# Fitting a minibinder to a predicted anti-sigma F protein

How does a small protein cover an oily surface that has charges all around it? That was the problem posed by a site on a predicted anti-sigma F protein (E-sigma F) from Desulfobacteraceae. Its helices presented leucines beside lysine and glutamates, with a glycine-rich loop nearby. Burying leucine is usually favorable, but taking water away from a charge carries a cost.

The target sequence, possibly a single domain of the protein, was: MISSTWSATLDSLISMQEHVSSLAVEAGATAKQSLSISLIVEEIAVNIINYAYDTEESQTITIEFDKDSDHIYISFIDTGYAFDPLSAEEPDTTKDLNDRQIGGLGLFLVKQMADDIKYNRCDNKNILTVTLNLTN

The starting minibinder, 63 residues long, was: LPEELTEEQKKELREVKKLSIEEKAEILFEMVDNGELSPGQFVRAVRLVFPDDRPEEVAEVLQ

Co-folded model of the target and the binder:
Amino acid sequence: MISSTWSATLDSLISMQEHVSSLAVEAGATAKQSLSISLIVEEIAVNIINYAYDTEESQTITIEFDKDSDHIYISFIDTGYAFDPLSAEEPDTTKDLNDRQIGGLGLFLVKQMADDIKYNRCDNKNILTVTLNLTN
Amino acid sequence: LPEELTEEQKKELREVKKLSIEEKAEILFEMVDNGELSPGQFVRAVRLVFPDDRPEEVAEVLQ
């Protein structure tokens, strides 16, 4: 298991995507799968960043990467206000990302692309875990 | 900072948006393979070319 932490800001997004995509390739993901992972990381991280902005506190995103022979497990962890992003189809605060085009894909696309996705709240942390098959 | 699409890329992608969902996916992957889009630009391109497509179908063609 590899764990890395960033500030919950748009400035961190490219670094998060590069980190997770690189780990996925080392785990056996194809170039195509690593692009899908970049999409998943962006959708989830942007939703978390919207929460950190709303809480007025400096927030972080921790990403834990783990694997077995056939799967990748990516956990997104924040210490913000309790919110299950799987309970909402789109955050109502996405309009605060005005310098980016945001289509109607959102976390619904992530749910369709992941083999499993689970939310947990414990120890004052939101934990969202995405499971992907390496052989997709 | 998130990587933005250039105006030239946006023009090309608007023509890609008109194609079938399978053709959209093939062309986006080819553009990355050819160096015409970076990985970050790919994510922006997906949002531009698939906004009217059903998410479950988009997921199928991107996997």

Every structure and binding effect described here came from computation, and none was measured at the bench.

In the starting model, the binder's second and third helices gathered around target L35 and L39, while its fourth lay against target F108, L109 and Q112. Each candidate was built from, and compared with, the best design up to that point, which we will call the working design.

## E36K

Our opening candidate, E36K, performed about as well as the start in silico. Neither the glutamate nor the lysine at this binder loop position made steady contact with the target, which probably explains why reversing the charge mattered so little. The change was not kept.

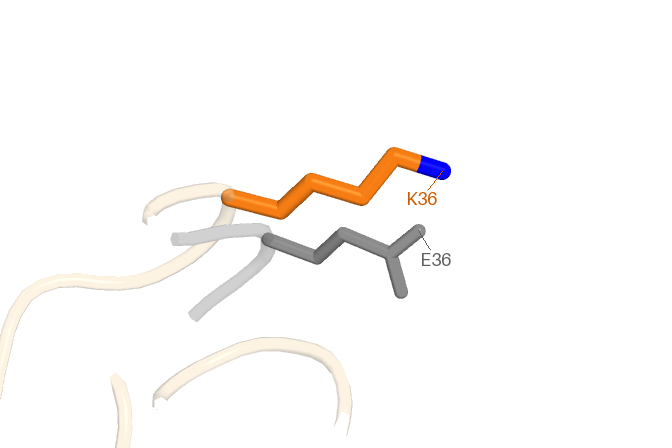
The E36K site, with the old side chain gray and the new one orange; target residues, blue in these close-ups, are too distant to appear here. In every panel, a dashed line is a polar contact in that particular model; the text goes by what most predictions agree on, which may be fewer bonds.

## L62V

L62V was predicted to diminish binding. The leucine, in the binder's fourth helix, had only grazed target K32, S36, L39 and M113, yet with valine the model could not place the binder confidently. Valine is shorter and less comfortable in a helix, so lost reach or a weakened helix may have been responsible. Leucine stayed.

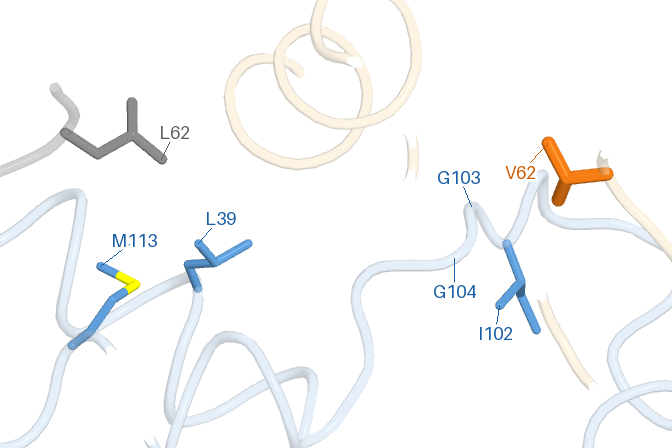
L62V, with the variant laid onto the earlier design's pose, near target L39, I102, G103, G104 and M113.

## F42L

With F42L, the binder was less likely to bind, by the model. The phenylalanine had rested against target L35 from the third helix, and its replacement left no reliable pose. Leucine is hydrophobic too, which suggested that this position needed size or a flat ring as well. The change was dropped.

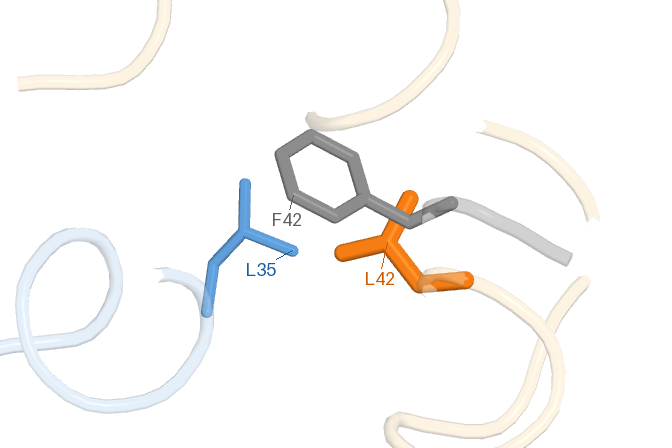
F42L beside target L35.

## F29Y

F29Y left predicted binding essentially unchanged. Tyrosine lay against target K32 and L35 from the second helix, just as phenylalanine had. An aromatic ring can cover both a leucine and the hydrocarbon stem of a lysine, and the extra hydroxyl apparently added little. The working design kept phenylalanine.

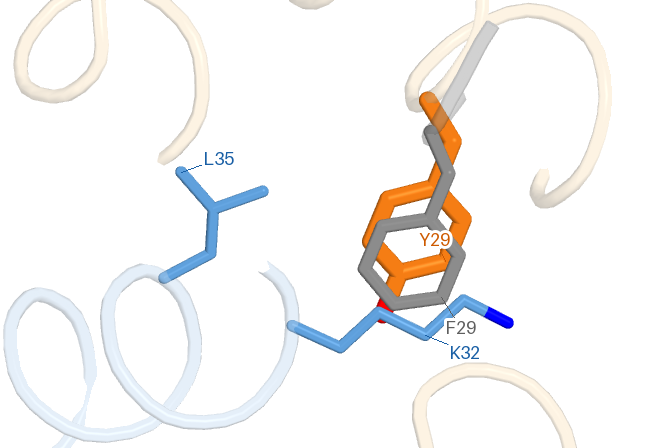
F29Y with target K32 and L35.

## E56Y

The E56Y candidate underperformed in silico. The glutamate, in the fourth helix, had brushed target F108 and Q112, and with tyrosine there was no trustworthy pose. We might have expected one ring to welcome another, but such slight starting contacts did not explain the result. Glutamate remained.

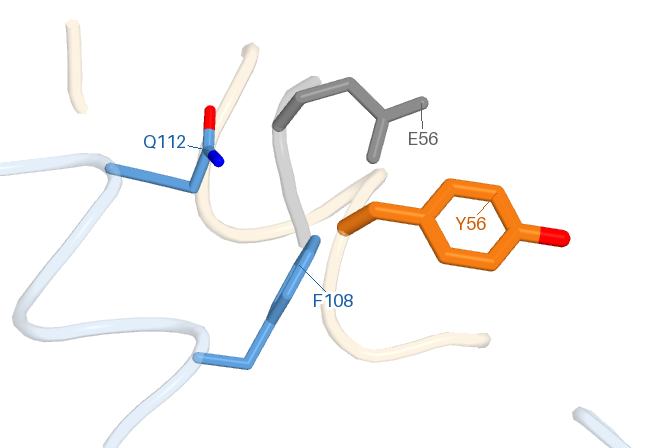
E56Y near target F108 and Q112.

## F29S

F29S made the binder less likely to bind, by the model, and was discarded. Where phenylalanine had covered target K32 and L35, serine offered only a small polar group, and the binder's placement became uncertain. Set beside the tyrosine result, this suggested that a hydroxyl was tolerable here provided the ring came with it.

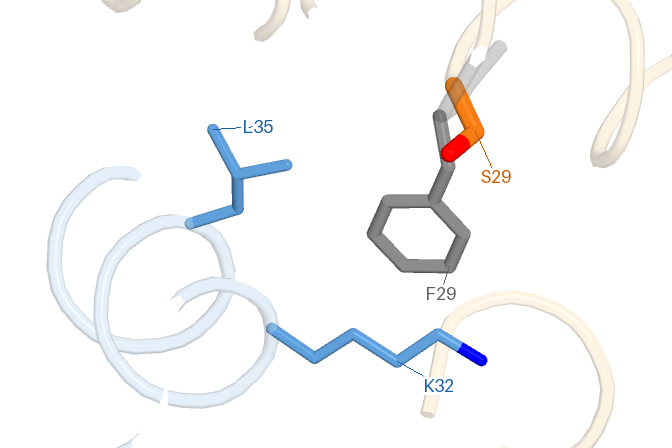
F29S alongside target K32 and L35.

## F42W

F42W was predicted to boost binding by a large margin. Phenylalanine had packed against target L35, whereas tryptophan reached both L35 and L39, neighbors one helical turn apart. Now we can line up leucine, phenylalanine and tryptophan at this position: the predictions improved with size, plausibly because a broader side chain covered more of the oily patch. This candidate became the working design.

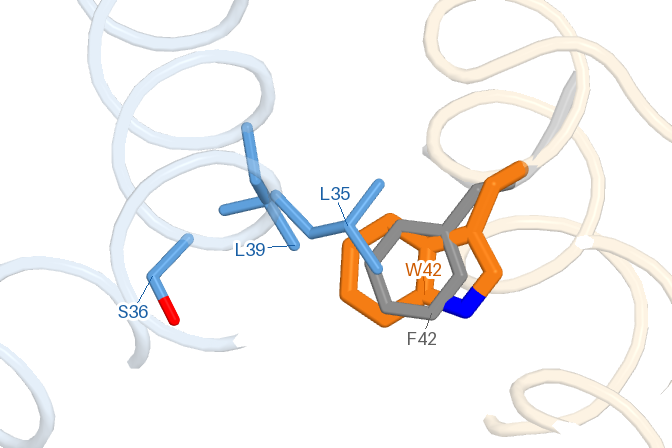
F42W with target L35, S36 and L39.

## V46I

V46I neither outperformed nor underperformed the working design in silico. Valine, in the third helix, had sat against target L39, while isoleucine made no steady target contact. The added carbon bought no new packing, though the contacts left it unclear why losing the old one cost so little. Valine was retained.

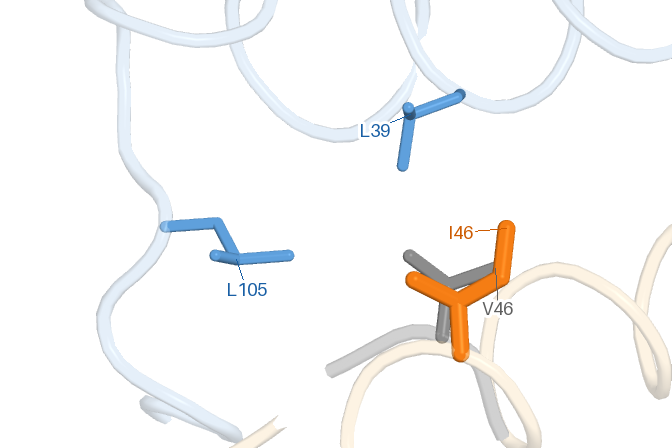
V46I near target L39 and L105.

## F29S + A59L

Together, F29S + A59L were predicted to diminish binding sharply, and neither was kept. Binder F29 had covered target K32 and L35, and binder A59 had nestled against target Q112; with both replaced, no dependable pose emerged. Leucine may have crowded a space suited to alanine. However, F29S had already hurt on an earlier design, and A59L was never tried alone, so its share remained unknown.

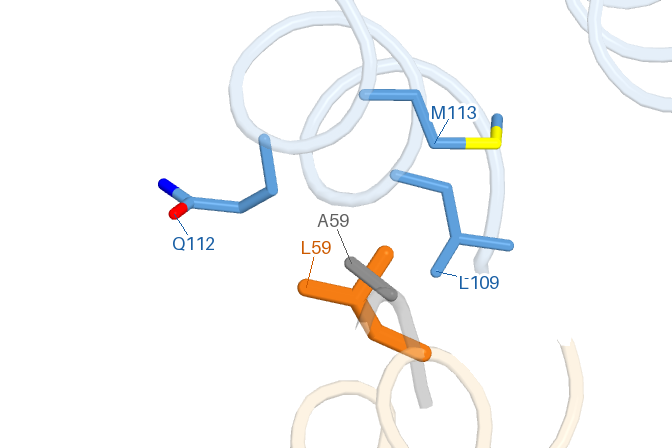
A59L, one change of the pair, near target L109, Q112 and M113.

## K24R + F29K

The K24R + F29K candidate underperformed in silico and was set aside. Binder position 24, in the second helix, had no steady target contact with either side chain. At position 29, lysine still touched target L35 but lost the ring's packing against target K32. A positive charge beside another lysine seemed the likelier culprit, although the pairing prevented a firm assignment.

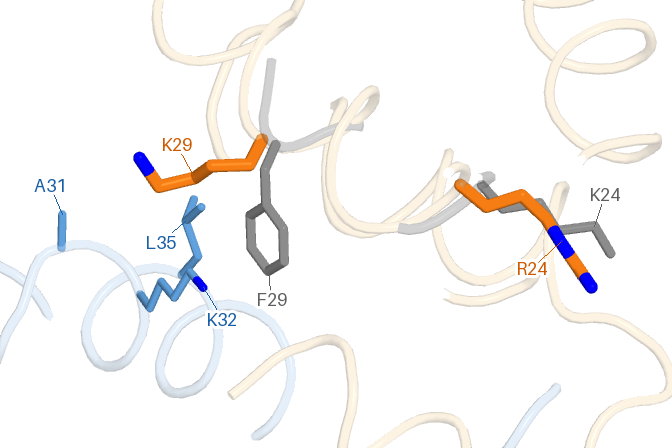
F29K and K24R, with target A31, K32 and L35.

## G40L + R47H

With G40L + R47H, both in the third helix, the binder was more likely to bind, by the model. Glycine had made no steady target contact, whereas leucine packed against target I14 and Q17. Arginine had formed salt bridges with target E42 and E43; histidine instead hydrogen-bonded to E43 and lay against target E42, G103 and L105.

The pose also shifted. Binder P2 gained contact with target I14, and binder R44 with target I102, while binder P39 left target L35. Leucine may have supplied extra hydrophobic cover, and a compact ring may have suited the glycine-rich loop, but neither change could be credited separately. Both entered the working design.

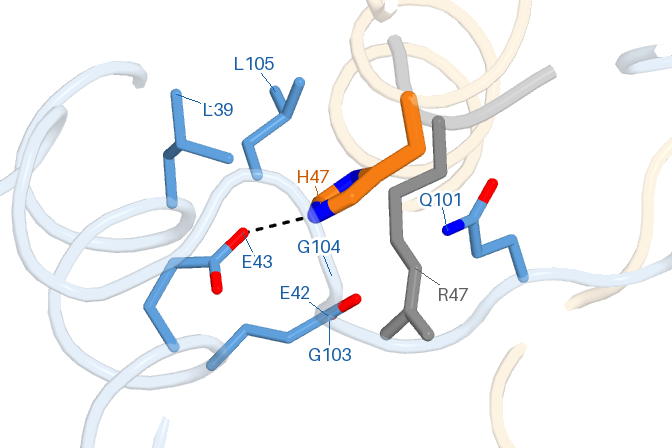
R47H, one change of the pair, among target L39, E42, E43, Q101, G103, G104 and L105.

## V58I

V58I outperformed the working design in silico and was carried forward. Both side chains packed against target L109 from the fourth helix, and elsewhere binder P2 lost its contact with target I14. With no new partner to point to, we can only infer that the extra carbon filled the space beside L109 more snugly. Notice that the same substitution had brought no gain at binder position 46.

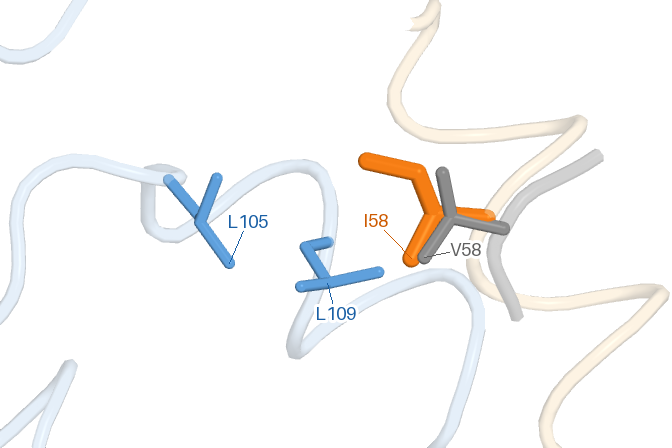
V58I beside target L105 and L109.

## D33E

By the model, D33E left the binder about as likely to bind as before, and it was not adopted. Neither acid made steady target contact from the second helix. At the binder's C-terminus, Q63 lost its hydrogen bonds to target K32 and the backbone of target Q112, which hinted that those bonds contributed little.

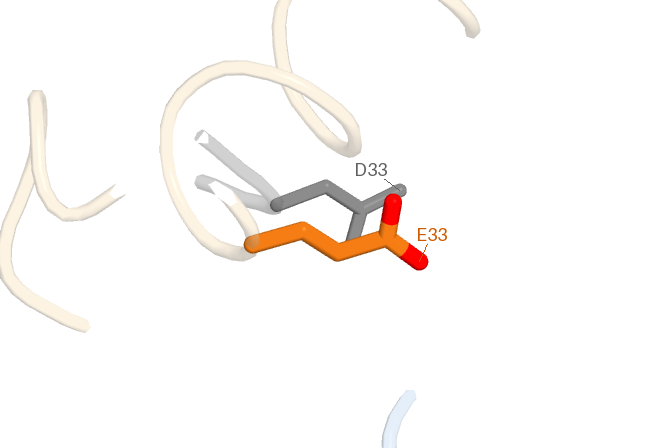
D33E, with no target residue close enough to be drawn.

## E4K

E4K had no appreciable effect on predicted binding. This position, in the binder's N-terminal loop, made no steady target contact with either charge. Both side chains probably stayed in water, and the working design kept glutamate.

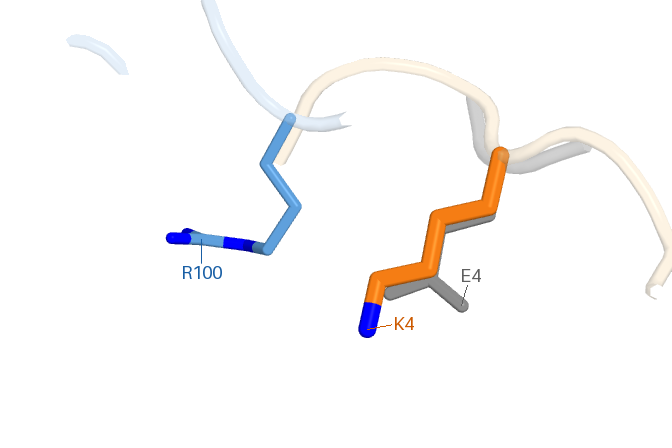
E4K near target R100.

## E4Y

For E4Y, the prediction was diminished binding, so glutamate again stayed. Tyrosine just skimmed target I102, where glutamate had had no steady partner. Since either charge was tolerated, this position may have preferred a flexible, water-loving side chain, but that faint contact did not itself account for the decline.

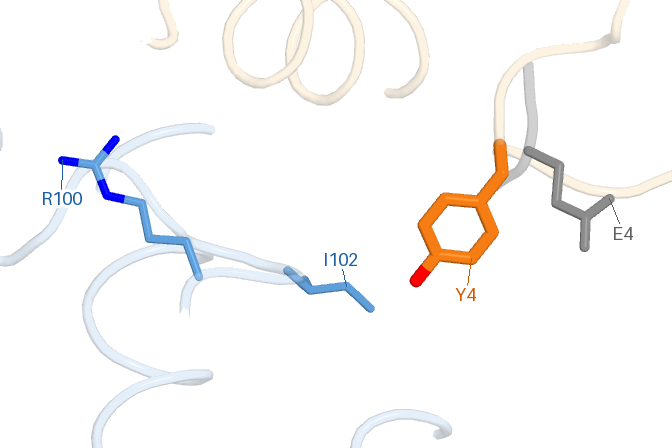
E4Y near target R100 and I102.

## L40F

L40F underperformed in silico, and leucine was retained. Phenylalanine kept the leucine's contacts with target I14 and Q17 and added target E18, while binder H47 gained target G104. But binder W42 lost its packing against target L39, and binder Q63 lost its hydrogen bonds to target K32 and Q112. The larger ring may have nudged the third helix out of its seat, so that its added contact came at the expense of a more useful one.

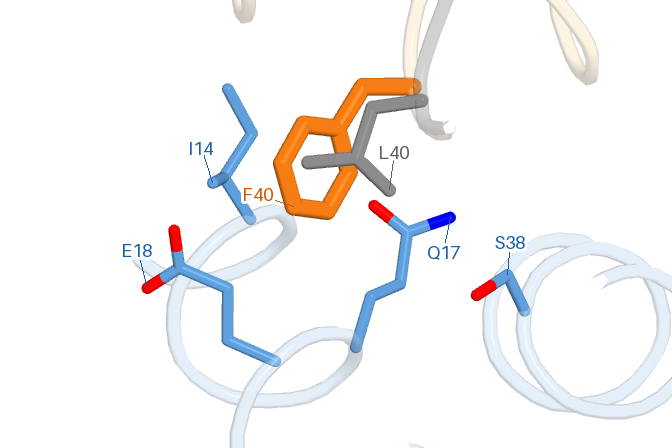
L40F with target I14, Q17, E18 and S38.

## F29D + R44N

F29D + R44N yielded a candidate less likely to bind, by the model, and neither change was kept. Aspartate formed a salt bridge with target K32 but gave up the ring's packing against K32 and L35. In the third helix, binder R44 had by now paired with target E42, whereas asparagine found no steady partner. Binder P39 regained target L35, and the backbone of binder Q63 lost its bond to target K32. The new salt bridge apparently could not repay these losses, though either change might have driven the result.

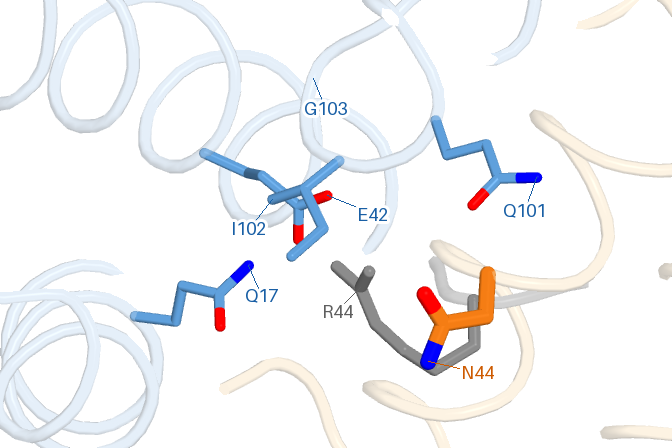
R44N, one change of the pair, near target Q17, E42, Q101, I102 and G103.

## P55L

P55L was predicted to diminish binding greatly, and proline stayed. From the fourth helix, proline had packed against target F108 and L109. Leucine kept F108 but traded L109 for target L105, and binder E56 lost contact with target Q112. Proline's compact ring also restrains the backbone, so it may have both fitted this spot and set the helix against the target.

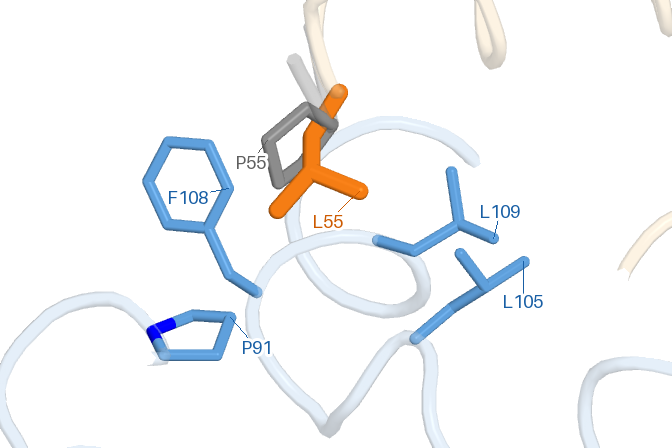
P55L among target P91, L105, F108 and L109.

## The design with G40L + F42W + R47H + V58I

The best design overall carried these four changes. It far outperformed the start in silico, and its interface was predicted with confidence.

Its sequence was: LPEELTEEQKKELREVKKLSIEEKAEILFEMVDNGELSPLQWVRAVHLVFPDDRPEEIAEVLQ

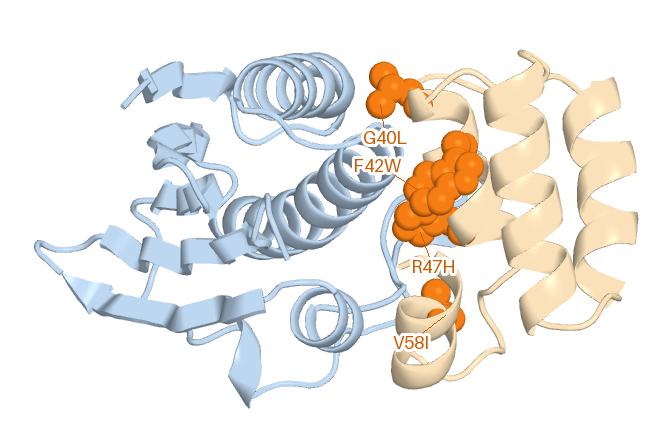
The whole final complex, with the target pale blue, the binder pale orange and the side chains that differ from the start as orange spheres.

## What this target wanted from a binder

The predictions favored broad hydrophobic cover over target L35 and L39. Tryptophan at binder position 42 spanned both, supported by binder V32, V43 and V46. Binder position 29 did best with an aromatic ring, phenylalanine or tyrosine, across target K32 and L35.

Around target F108, L109, Q112 and M113, the model favored a close fit from the fourth helix: proline at 55, isoleucine at 58 and leucine at 62, with E56 and A59 left in place. On the other flank, it favored binder L40 against target I14 and Q17 together with binder H47 against target E43 and the glycine-rich loop, while binder R44 paired with target E42.

The predictions argued against shrinking binder positions 42 or 62, replacing P55 with leucine, or placing phenylalanine at 40 or tyrosine at 4 or 56. Every candidate that removed the ring at 29 also fell behind, and reversing charges away from the interface gained nothing. In these models, extra bulk helped where it appeared to extend or tighten the packing on the target's leucines.